# Mutating a minibinder against a bacterial HTH asnC-type domain-containing protein

Target, an HTH asnC-type domain-containing protein: MIKLDHRDIEILRVLAREGRVSKAVLAEKINLSATPAWERLKKLEKHGLVTRYCAEFNLRKLGPHVTLFVAAELTDHTAASFQRFERALERHDEVVGCWALGGGFDYLLHIITRDIEAYQTLIDTMLDARIGIARYFTYIVTKQVKGPSAPPFALLAGQSD

Starting minibinder: GVQALIAEGERLVAEVAAENASMRTRDLAQIAQTYIDEYRAGRVERDEFVRNDSIVVRYLLNR

Backbone model:
Amino acid sequence: MIKLDHRDIEILRVLAREGRVSKAVLAEKINLSATPAWERLKKLEKHGLVTRYCAEFNLRKLGPHVTLFVAAELTDHTAASFQRFERALERHDEVVGCWALGGGFDYLLHIITRDIEAYQTLIDTMLDARIGIARYFTYIVTKQVKGPSAPPFALLAGQSD
Amino acid sequence: GVQALIAEGERLVAEVAAENASMRTRDLAQIAQTYIDEYRAGRVERDEFVRNDSIVVRYLLNR
Repeated sequence: MIKLDHRDIEILRVLAREGRVSKAVLAEKINLSATPAWERLKKLEKHGLVTRYCAEFNLRKLGPHVTLFVAAELTDHTAASFQRFERALERHDEVVGCWALGGGFDYLLHIITRDIEAYQTLIDTMLDARIGIARYFTYIVTKQVKGPSAPPFALLAGQSD
Repeated sequence: GVQALIAEGERLVAEVAAENASMRTRDLAQIAQTYIDEYRAGRVERDEFVRNDSIVVRYLLNR
């Protein structure tokens, strides 16, 4: 387990907030000279804690959209049934996330579509493909109250000096 | 109008609740009620409500 100090935590916060930054910008934001700041960043990348840099998008600039979460329960709870369901999701770009859950539902799907009609077409397609859905419930996201937020790096690192 | 959409949506939701509806139809009714509730709460704007709720109402009418 990598041991992080407060400067390492600040680097992670800068990256989570601003993404890829220049050597000079990083150094300024964490109050170090450029070489030591950059060496710390490279250590975090080599360790694999920082994996890649991605953009964040304002999807409203592409027109209206609907964000949905679907809780799904499968008919059969066998390894083969789970694999078939998970493989089938690869066909649908609208499904931007999926988590296997413990407890009542088997999966939580994160879906983005143009509108409810596109969503209904998607879910009807999945139901017709008979990929094993026994029950499902659709939750429409009407307001993003929080996030996306940086992970709680200090908490996860255990507040080391 | 908006009030007509709300009235028709609430009627359809009540009809679905009183029948032995499929899981698909019950899910559509839940979506319709969600849009009504969220519009009334001010969390969904008029244009978004009219556009998406009218679609759900159409699906319920044709169930």

All structures were predicted and all outcomes computed from the modelled interface; nothing was measured.

## Candidate 1

Binder Asp27 was mutated to Leu and Arg43 to Ser. Asp27, in helix 2, had rested against target Tyr136 and Thr138, hydrogen bonding to both the backbone and the side chain of Thr138. Arg43, in a loop, had only grazed target Thr142 and Lys143.

The candidate ranked far lower than the starting design, which remained the parent. No reliable binding pose emerged. A leucine side chain cannot form hydrogen bonds, so losing those to Thr138 was a likely cause, although the two mutations were not separated.

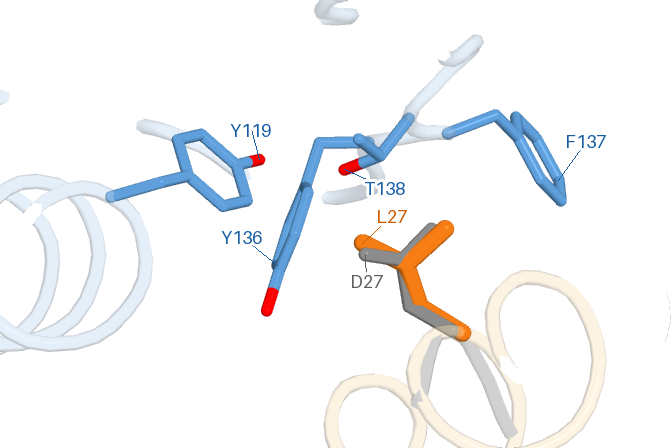
Asp27 to Leu, overlaid on the parent's pose, with the old side chain in gray, the new one in orange and target Tyr119, Tyr136, Phe137 and Thr138 in blue. Here and below, any dashes link polar atoms that lie close in one sampled model; the text goes by what most predictions agree on, which may be fewer bonds.

## Candidate 2

The binder mutations were Asp27 to His, Glu38 to His, Val44 to Ile and Asn52 to Asp. Asp27 had hydrogen bonded to target Thr138, Glu38 to target Thr142 and Asn52 to the backbone of target Ile116. Val44 had leaned on Thr142.

The predicted effect was strongly negative, and the binder could not be placed with confidence. Altering so many hydrogen-bonding side chains together may have removed the interactions that aligned it with the target.

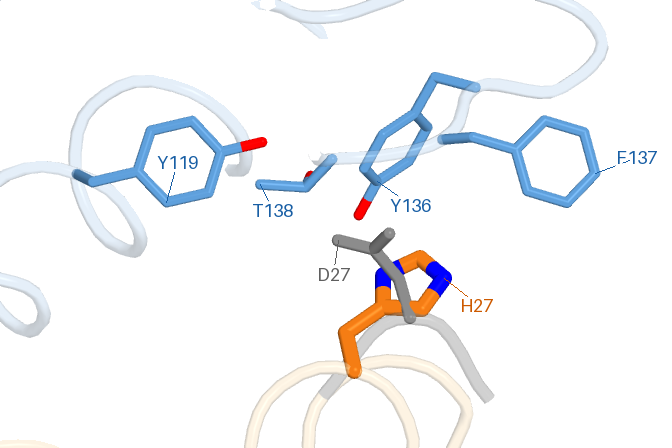
Asp27 to His, beside target Tyr119, Tyr136, Phe137 and Thr138.

## Candidate 3

This candidate changed binder Leu28 to Met, Gln30 to Arg, Tyr35 to Asp and Arg51 to His. On the target, Leu28 had contacted Gln120, Tyr35 had covered Ile116 and Ile140, and Arg51 had met Pro64. Gln30 had skimmed the target strand from Phe137 to Tyr139.

Predicted affinity was far lower, with no dependable pose to inspect. Placing a charged aspartate against two isoleucines was a plausible cost, since they offer nothing to replace its bound water, but the other mutations could have contributed.

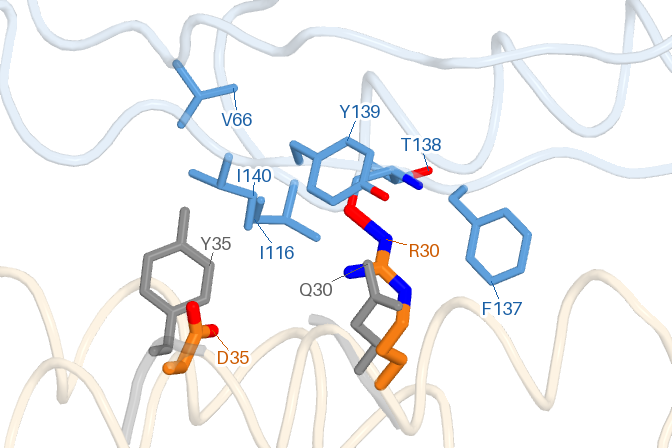
Gln30 to Arg and Tyr35 to Asp, with target Val66, Ile116 and Phe137 through Ile140.

## Candidate 4

Binder Asp27 went to Asn, Gln30 to Asn, Glu38 to Tyr and Asn52 to Leu. Asp27, Glu38 and Asn52 had supplied hydrogen bonds to target Thr138, Thr142 and Ile116, respectively, while Gln30 had made only glancing contact around target Phe137.

The modelled interface deteriorated severely, leaving the binder's position uncertain. Asparagine resembles aspartate in shape but lacks its charge and replaces an acceptor with a donor. That change, or the loss of a polar group at position 52, may have disturbed the hydrogen bonding.

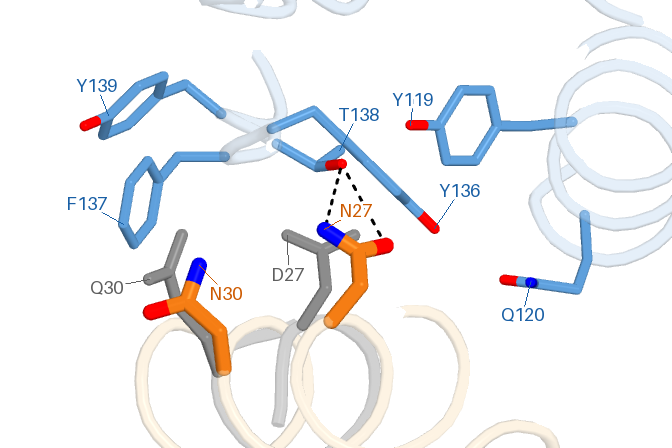
Asp27 to Asn and Gln30 to Asn, near target Tyr119, Gln120 and Tyr136 through Tyr139.

## Candidate 5

The only mutation was binder Thr34 to Tyr, in helix 2. The threonine had lightly brushed target Ile140.

The candidate ranked far below the parent and gave no trustworthy pose. The old contact was too slight to explain this. Possibly the large aromatic ring lacked room between the helix and the target, since a residue with little contact can still occupy a tight space.

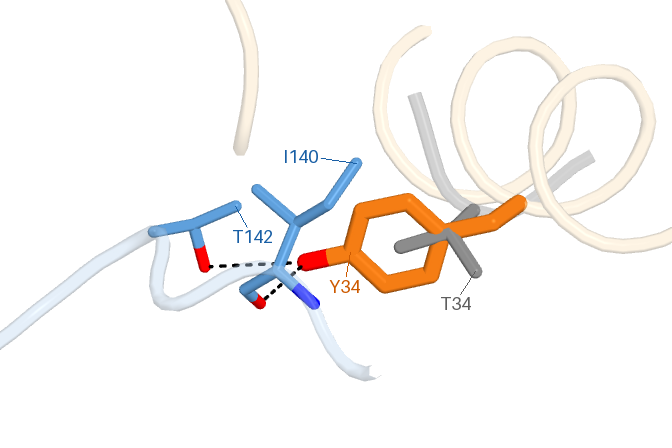
Thr34 to Tyr, with target Ile140 and Thr142.

## Candidate 6

Binder Tyr35 was mutated to Leu. From helix 2, its ring had lain across target Ile116 and Ile140.

The modelled interface improved, and this candidate became the parent. Leu35 made only light contact with those isoleucines. Elsewhere, binder Ile31 lost contact with target Ile140, binder Ile55 parted from target Asp115, and binder Asn52 lost its hydrogen bond to the Ile116 backbone. These losses did not explain the gain. A smaller, purely nonpolar side chain may simply have fitted this hydrophobic patch more easily.

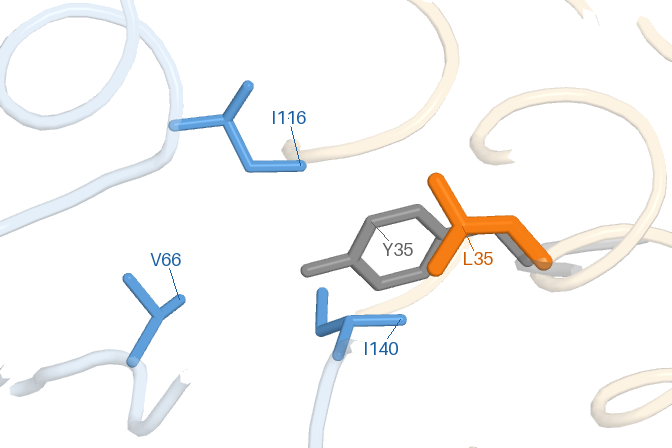
Tyr35 to Leu, beside target Val66, Ile116 and Ile140.

## Candidate 7

The mutation was binder Arg24 to Gln, in helix 2. The arginine had rested against target Asp124 and formed a salt bridge with it.

Predicted affinity was lower, so the parent was kept. Gln24 contacted target Leu127 instead, while binder Thr34 and Ile55 picked up target Ile140 and Asp115, respectively. In this parent, the new contacts apparently did not make up for the lost charge pair.

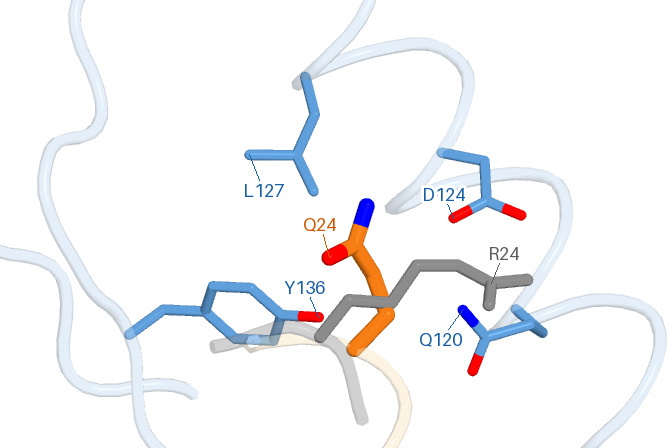
Arg24 to Gln, with target Gln120, Asp124, Leu127 and Tyr136.

## Candidate 8

Binder Arg43 was changed to Asn and Ile55 to Val. The loop arginine had just reached target Thr142, and Ile55, in helix 3, had sat against target Ile116 and Glu117.

The pair had a negative predicted effect and was dropped. Val55 kept the same partners, Asn43 grazed target Thr142 and Lys143, and binder Arg51 regained contact with target Pro64. Valine, one carbon smaller, may have filled the space less well, but the contacts gave no clear explanation.

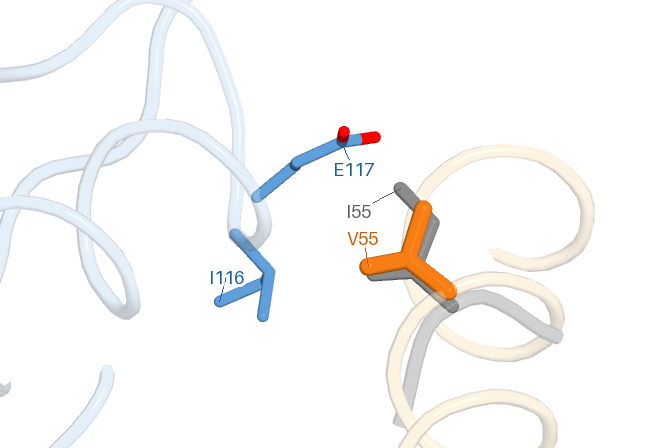
Ile55 to Val, next to target Ile116 and Glu117.

## Candidate 9

The binder received Asp27 to Leu, Glu38 to Lys, Arg51 to Gln and Tyr59 to Trp. The two acids had hydrogen bonded to target Thr138 and Thr142, respectively. Arg51 had made faint contact with target Pro64, and Tyr59 had lain against target Gln120.

This combination ranked far lower, and no convincing complex was predicted. As in candidate 1, Leu27 could not reproduce the aspartate's hydrogen bonds. The charge reversal at position 38 and the bulkier ring at 59 were other possible causes.

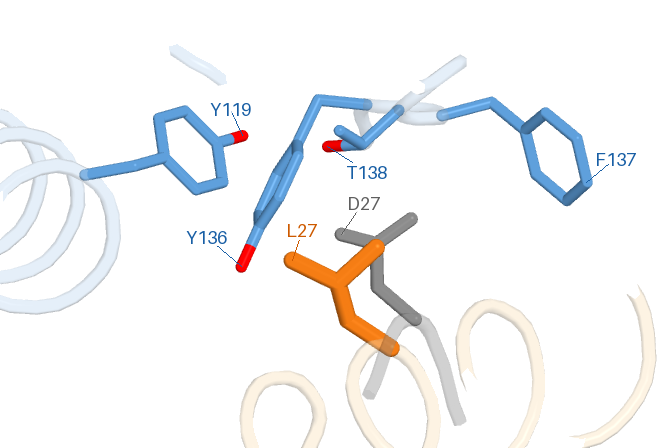
Asp27 to Leu, shown with target Tyr119, Tyr136, Phe137 and Thr138.

## Candidate 10

Binder Glu38 was mutated to Gly and Tyr59 to Arg. Glu38 had touched and hydrogen bonded to target Thr142, while Tyr59, in helix 3, had contacted target Gln120.

The modelled interface deteriorated. This happened even though Arg59 kept the Gln120 contact and formed salt bridges with target Glu117 and Asp124. Gly38 scarcely reached Thr142, and binder Gln30 lost target Phe137, although binder Thr34, Arg43 and Arg51 gained contacts. The missing hydrogen bond and glycine's tendency to loosen helices may have outweighed any benefit from the salt bridges.

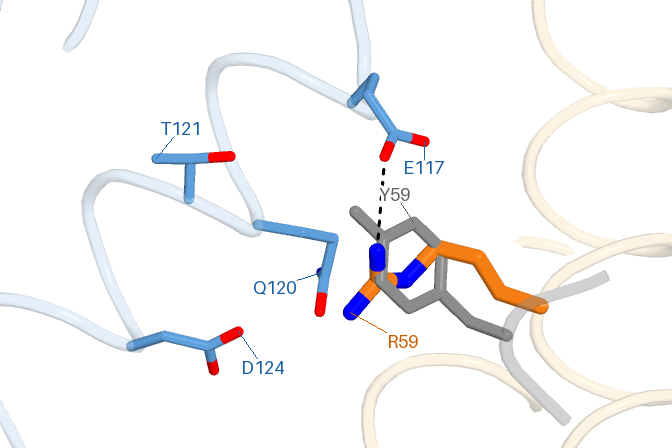
Tyr59 to Arg, with target Glu117, Gln120, Thr121 and Asp124.

## Candidate 11

Both mutations lay in binder helix 3: Glu48 to Met and Tyr59 to Leu. Glu48 had made no consistent contact with the target, and Tyr59 had rested on target Gln120.

Predicted affinity was higher, and both mutations passed into the new parent. Met48 reached target Ile140, while Leu59 preserved the Gln120 contact. Binder Arg24 also met Gln120, binder Arg51 settled against target Pro64, and binder Asn52 recovered its hydrogen bond to the backbone of target Ile116. Replacing an acid with a flexible nonpolar side chain plausibly extended the hydrophobic interface, though neither mutation was tested alone.

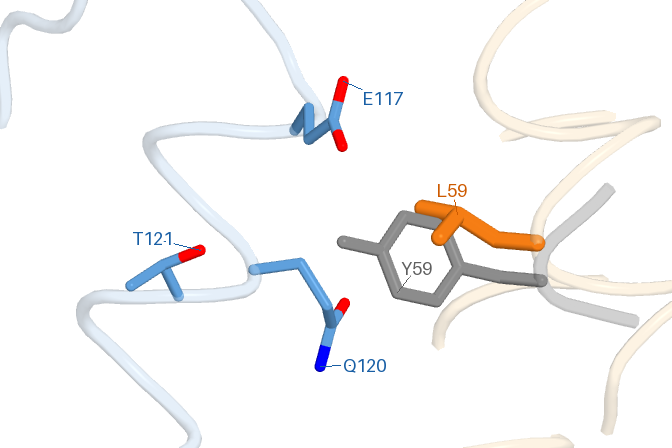
Tyr59 to Leu, beside target Glu117, Gln120 and Thr121.

## Candidate 12

In binder helix 2, Met23 went to Phe and Ile31 to Lys. Met23 had stretched along target Ala134, Arg135 and Tyr136, and Ile31 had pressed against target Thr138.

The predicted effect was large and negative, with no well-defined pose. Lysine may have brought a charge into a sheltered part of the interface, or the rigid phenylalanine may have followed the target strand less readily than methionine.

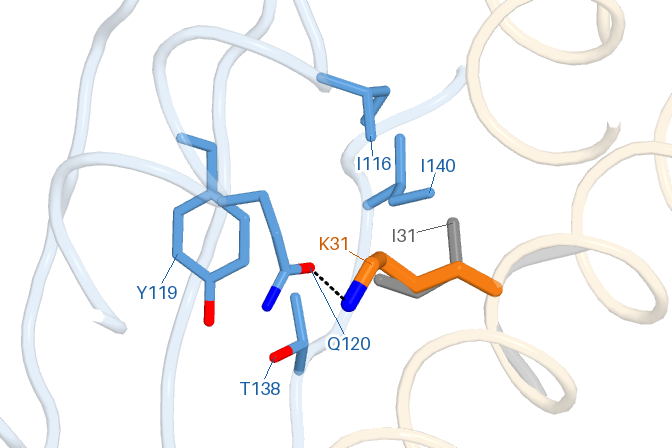
Ile31 to Lys, among target Ile116, Tyr119, Gln120, Thr138 and Ile140.

## Candidate 13

Binder Arg24 was mutated to Glu. It had contacted target Gln120 and Asp124, forming a salt bridge with the latter.

The candidate ranked far lower. Glu24 touched target Leu127, but its negative charge sat close to Asp124. This suggested why the penalty exceeded that of glutamine in candidate 7: a neutral side chain only removed an attraction, whereas an acidic one added repulsion.

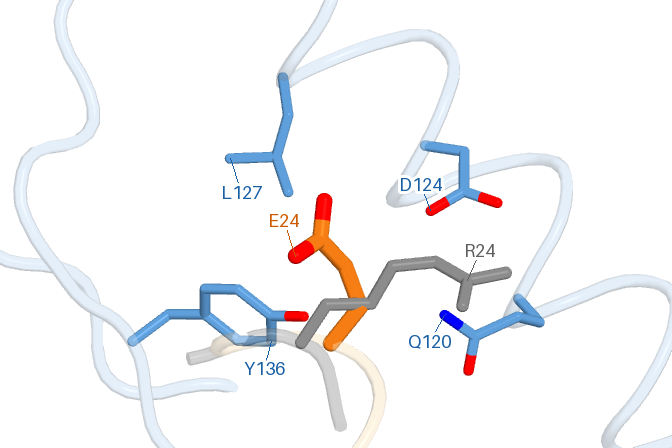
Arg24 to Glu, with target Gln120, Asp124, Leu127 and Tyr136.

## Candidate 14

The binder mutations were Ile31 to Ala and Arg58 to Gln. Ile31 had sat against target Thr138, and Arg58, in helix 3, had formed a salt bridge with target Glu117.

Predicted affinity was much lower, and the binding arrangement could not be resolved. Alanine would be expected to leave a gap over Thr138, and glutamine has no charge to pair with Glu117, so both contacting helices may have lost support.

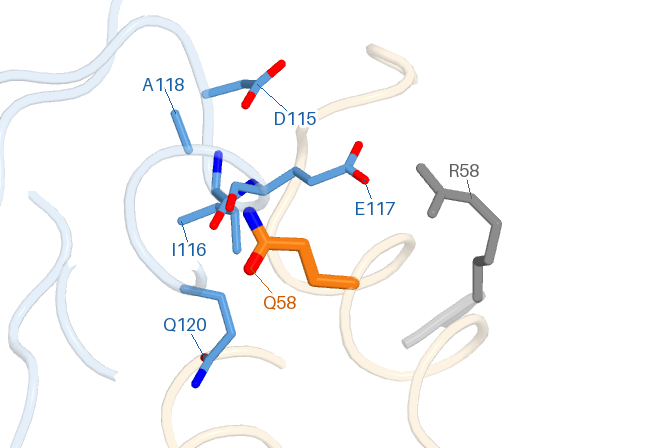
Arg58 to Gln, overlaid on the parent's pose, with target Asp115 through Ala118 and Gln120.

## Candidate 15

This candidate combined binder Ala4 to Glu, Arg24 to Gln, Gln30 to Arg and Val56 to Ala. Ala4, in helix 1, had lacked any lasting target contact. Arg24 had touched target Gln120 and paired with target Asp124. Gln30 had met target Phe137 and hydrogen bonded to the backbone of target Thr138, and Val56 had contacted target Ile116.

The predicted effect was positive, making this the parent. Gln24 lay against target Leu127 without the salt bridge, and Arg30 kept Phe137 but lacked the hydrogen bond. Neither Glu4 nor Ala56 engaged the target consistently, while binder Met48 gained target Thr142. Because Arg24 to Gln alone had ranked lower, the gain probably depended on the accompanying mutations or the changed parent. The contacts did not reveal which.

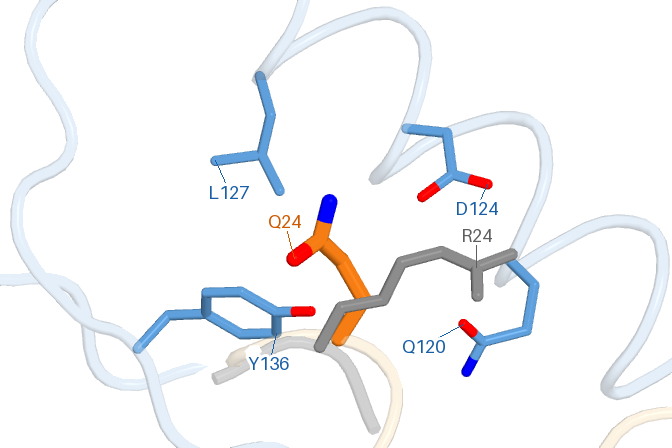
Arg24 to Gln, near target Gln120, Asp124, Leu127 and Tyr136.

## Candidate 16

Binder Arg30 was changed to Leu, Leu35 to His, Arg58 to Tyr and Leu59 to Tyr. Arg30, Leu35 and Leu59 had contacted target Phe137, Ile140 and Gln120, respectively, and Arg58 had held the salt bridge to target Glu117.

The modelled interface deteriorated sharply, and no pose was reliable. Losing that salt bridge, as in candidate 14, was one possible cause. Another was the polar histidine ring introduced near Ile140.

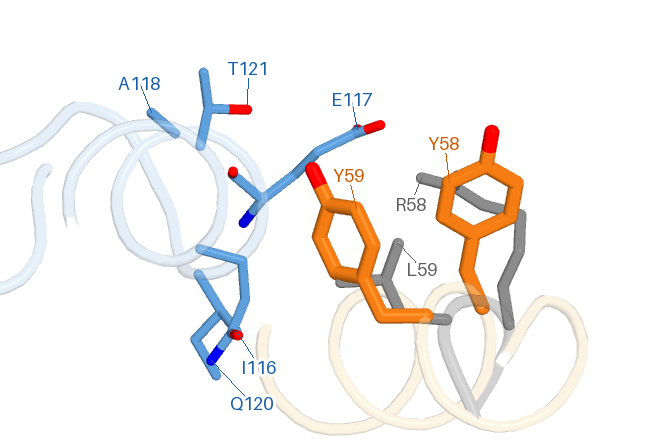
Leu59 to Tyr and Arg58 to Tyr, overlaid on the parent's pose, with target Ile116, Glu117, Ala118, Gln120 and Thr121.

## Candidate 17

The binder mutations were Asp27 to Ser, Leu35 to Met, Val44 to Ala and Leu59 to Asn. Asp27 had contacted target Tyr136 and hydrogen bonded to target Thr138. The others had rested on target Ile140, Thr142 and Gln120, respectively.

The candidate ranked far below the parent and could not be confidently positioned. Serine was perhaps too short to replace the aspartate's hydrogen bonds, and the changes at positions 44 and 59 also removed nonpolar surface.

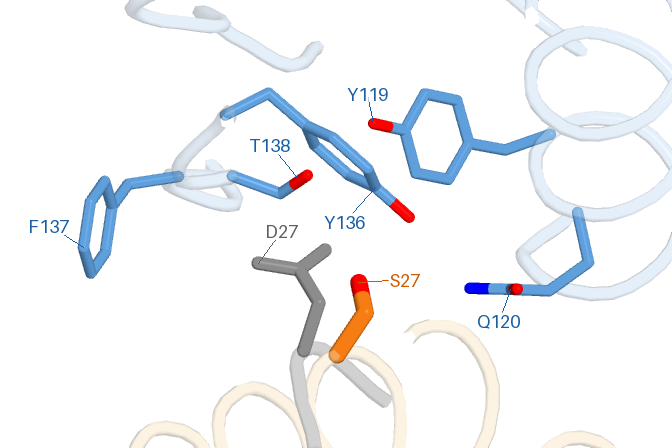
Asp27 to Ser, overlaid on the parent's pose, with target Tyr119, Gln120, Tyr136, Phe137 and Thr138.

## Final design

The best design was candidate 15: GVQELIAEGERLVAEVAAENASMQTRDLARIAQTLIDEYRAGRVERDMFVRNDSIAVRLLLNR

It ranked far higher than the starting binder. It carried Tyr35 to Leu from candidate 6, Glu48 to Met and Tyr59 to Leu from candidate 11, and its own Ala4 to Glu, Arg24 to Gln, Gln30 to Arg and Val56 to Ala.

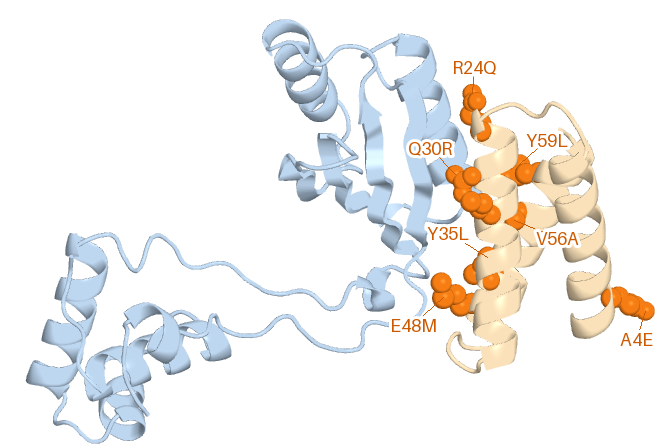
The whole final complex, with the target in pale blue, the binder in pale orange and side chains differing from the start as orange spheres.

## What the predictions favored

Along the target stretch from Arg135 to Thr142, the predictions favored hydrogen-bonding acids amid nonpolar side chains. Binder Asp27 bonded to Thr138 and binder Glu38 to Thr142. Every candidate replacing either ranked lower, though always with other mutations present. Binder Met23, Arg30, Ile31 and Val44 covered the same stretch. Near target Ile140, leucine was preferred to tyrosine at binder position 35, and Met48 added nonpolar contact.

On the target helix, the favored arrangement put binder Asn52 and Ile55 against Ile116, binder Leu28 and Leu59 against Gln120, and the binder's positive Arg58 opposite Glu117. At binder position 24, arginine outranked glutamine in a direct comparison, although the best design accommodated glutamine.

The clearest things to avoid were an acid at binder position 24, beside target Asp124, and a bulky tyrosine at position 34. Less directly, the combined mutations argued against removing Asp27 or Arg58, shrinking or charging Ile31, and placing aspartate or histidine at position 35.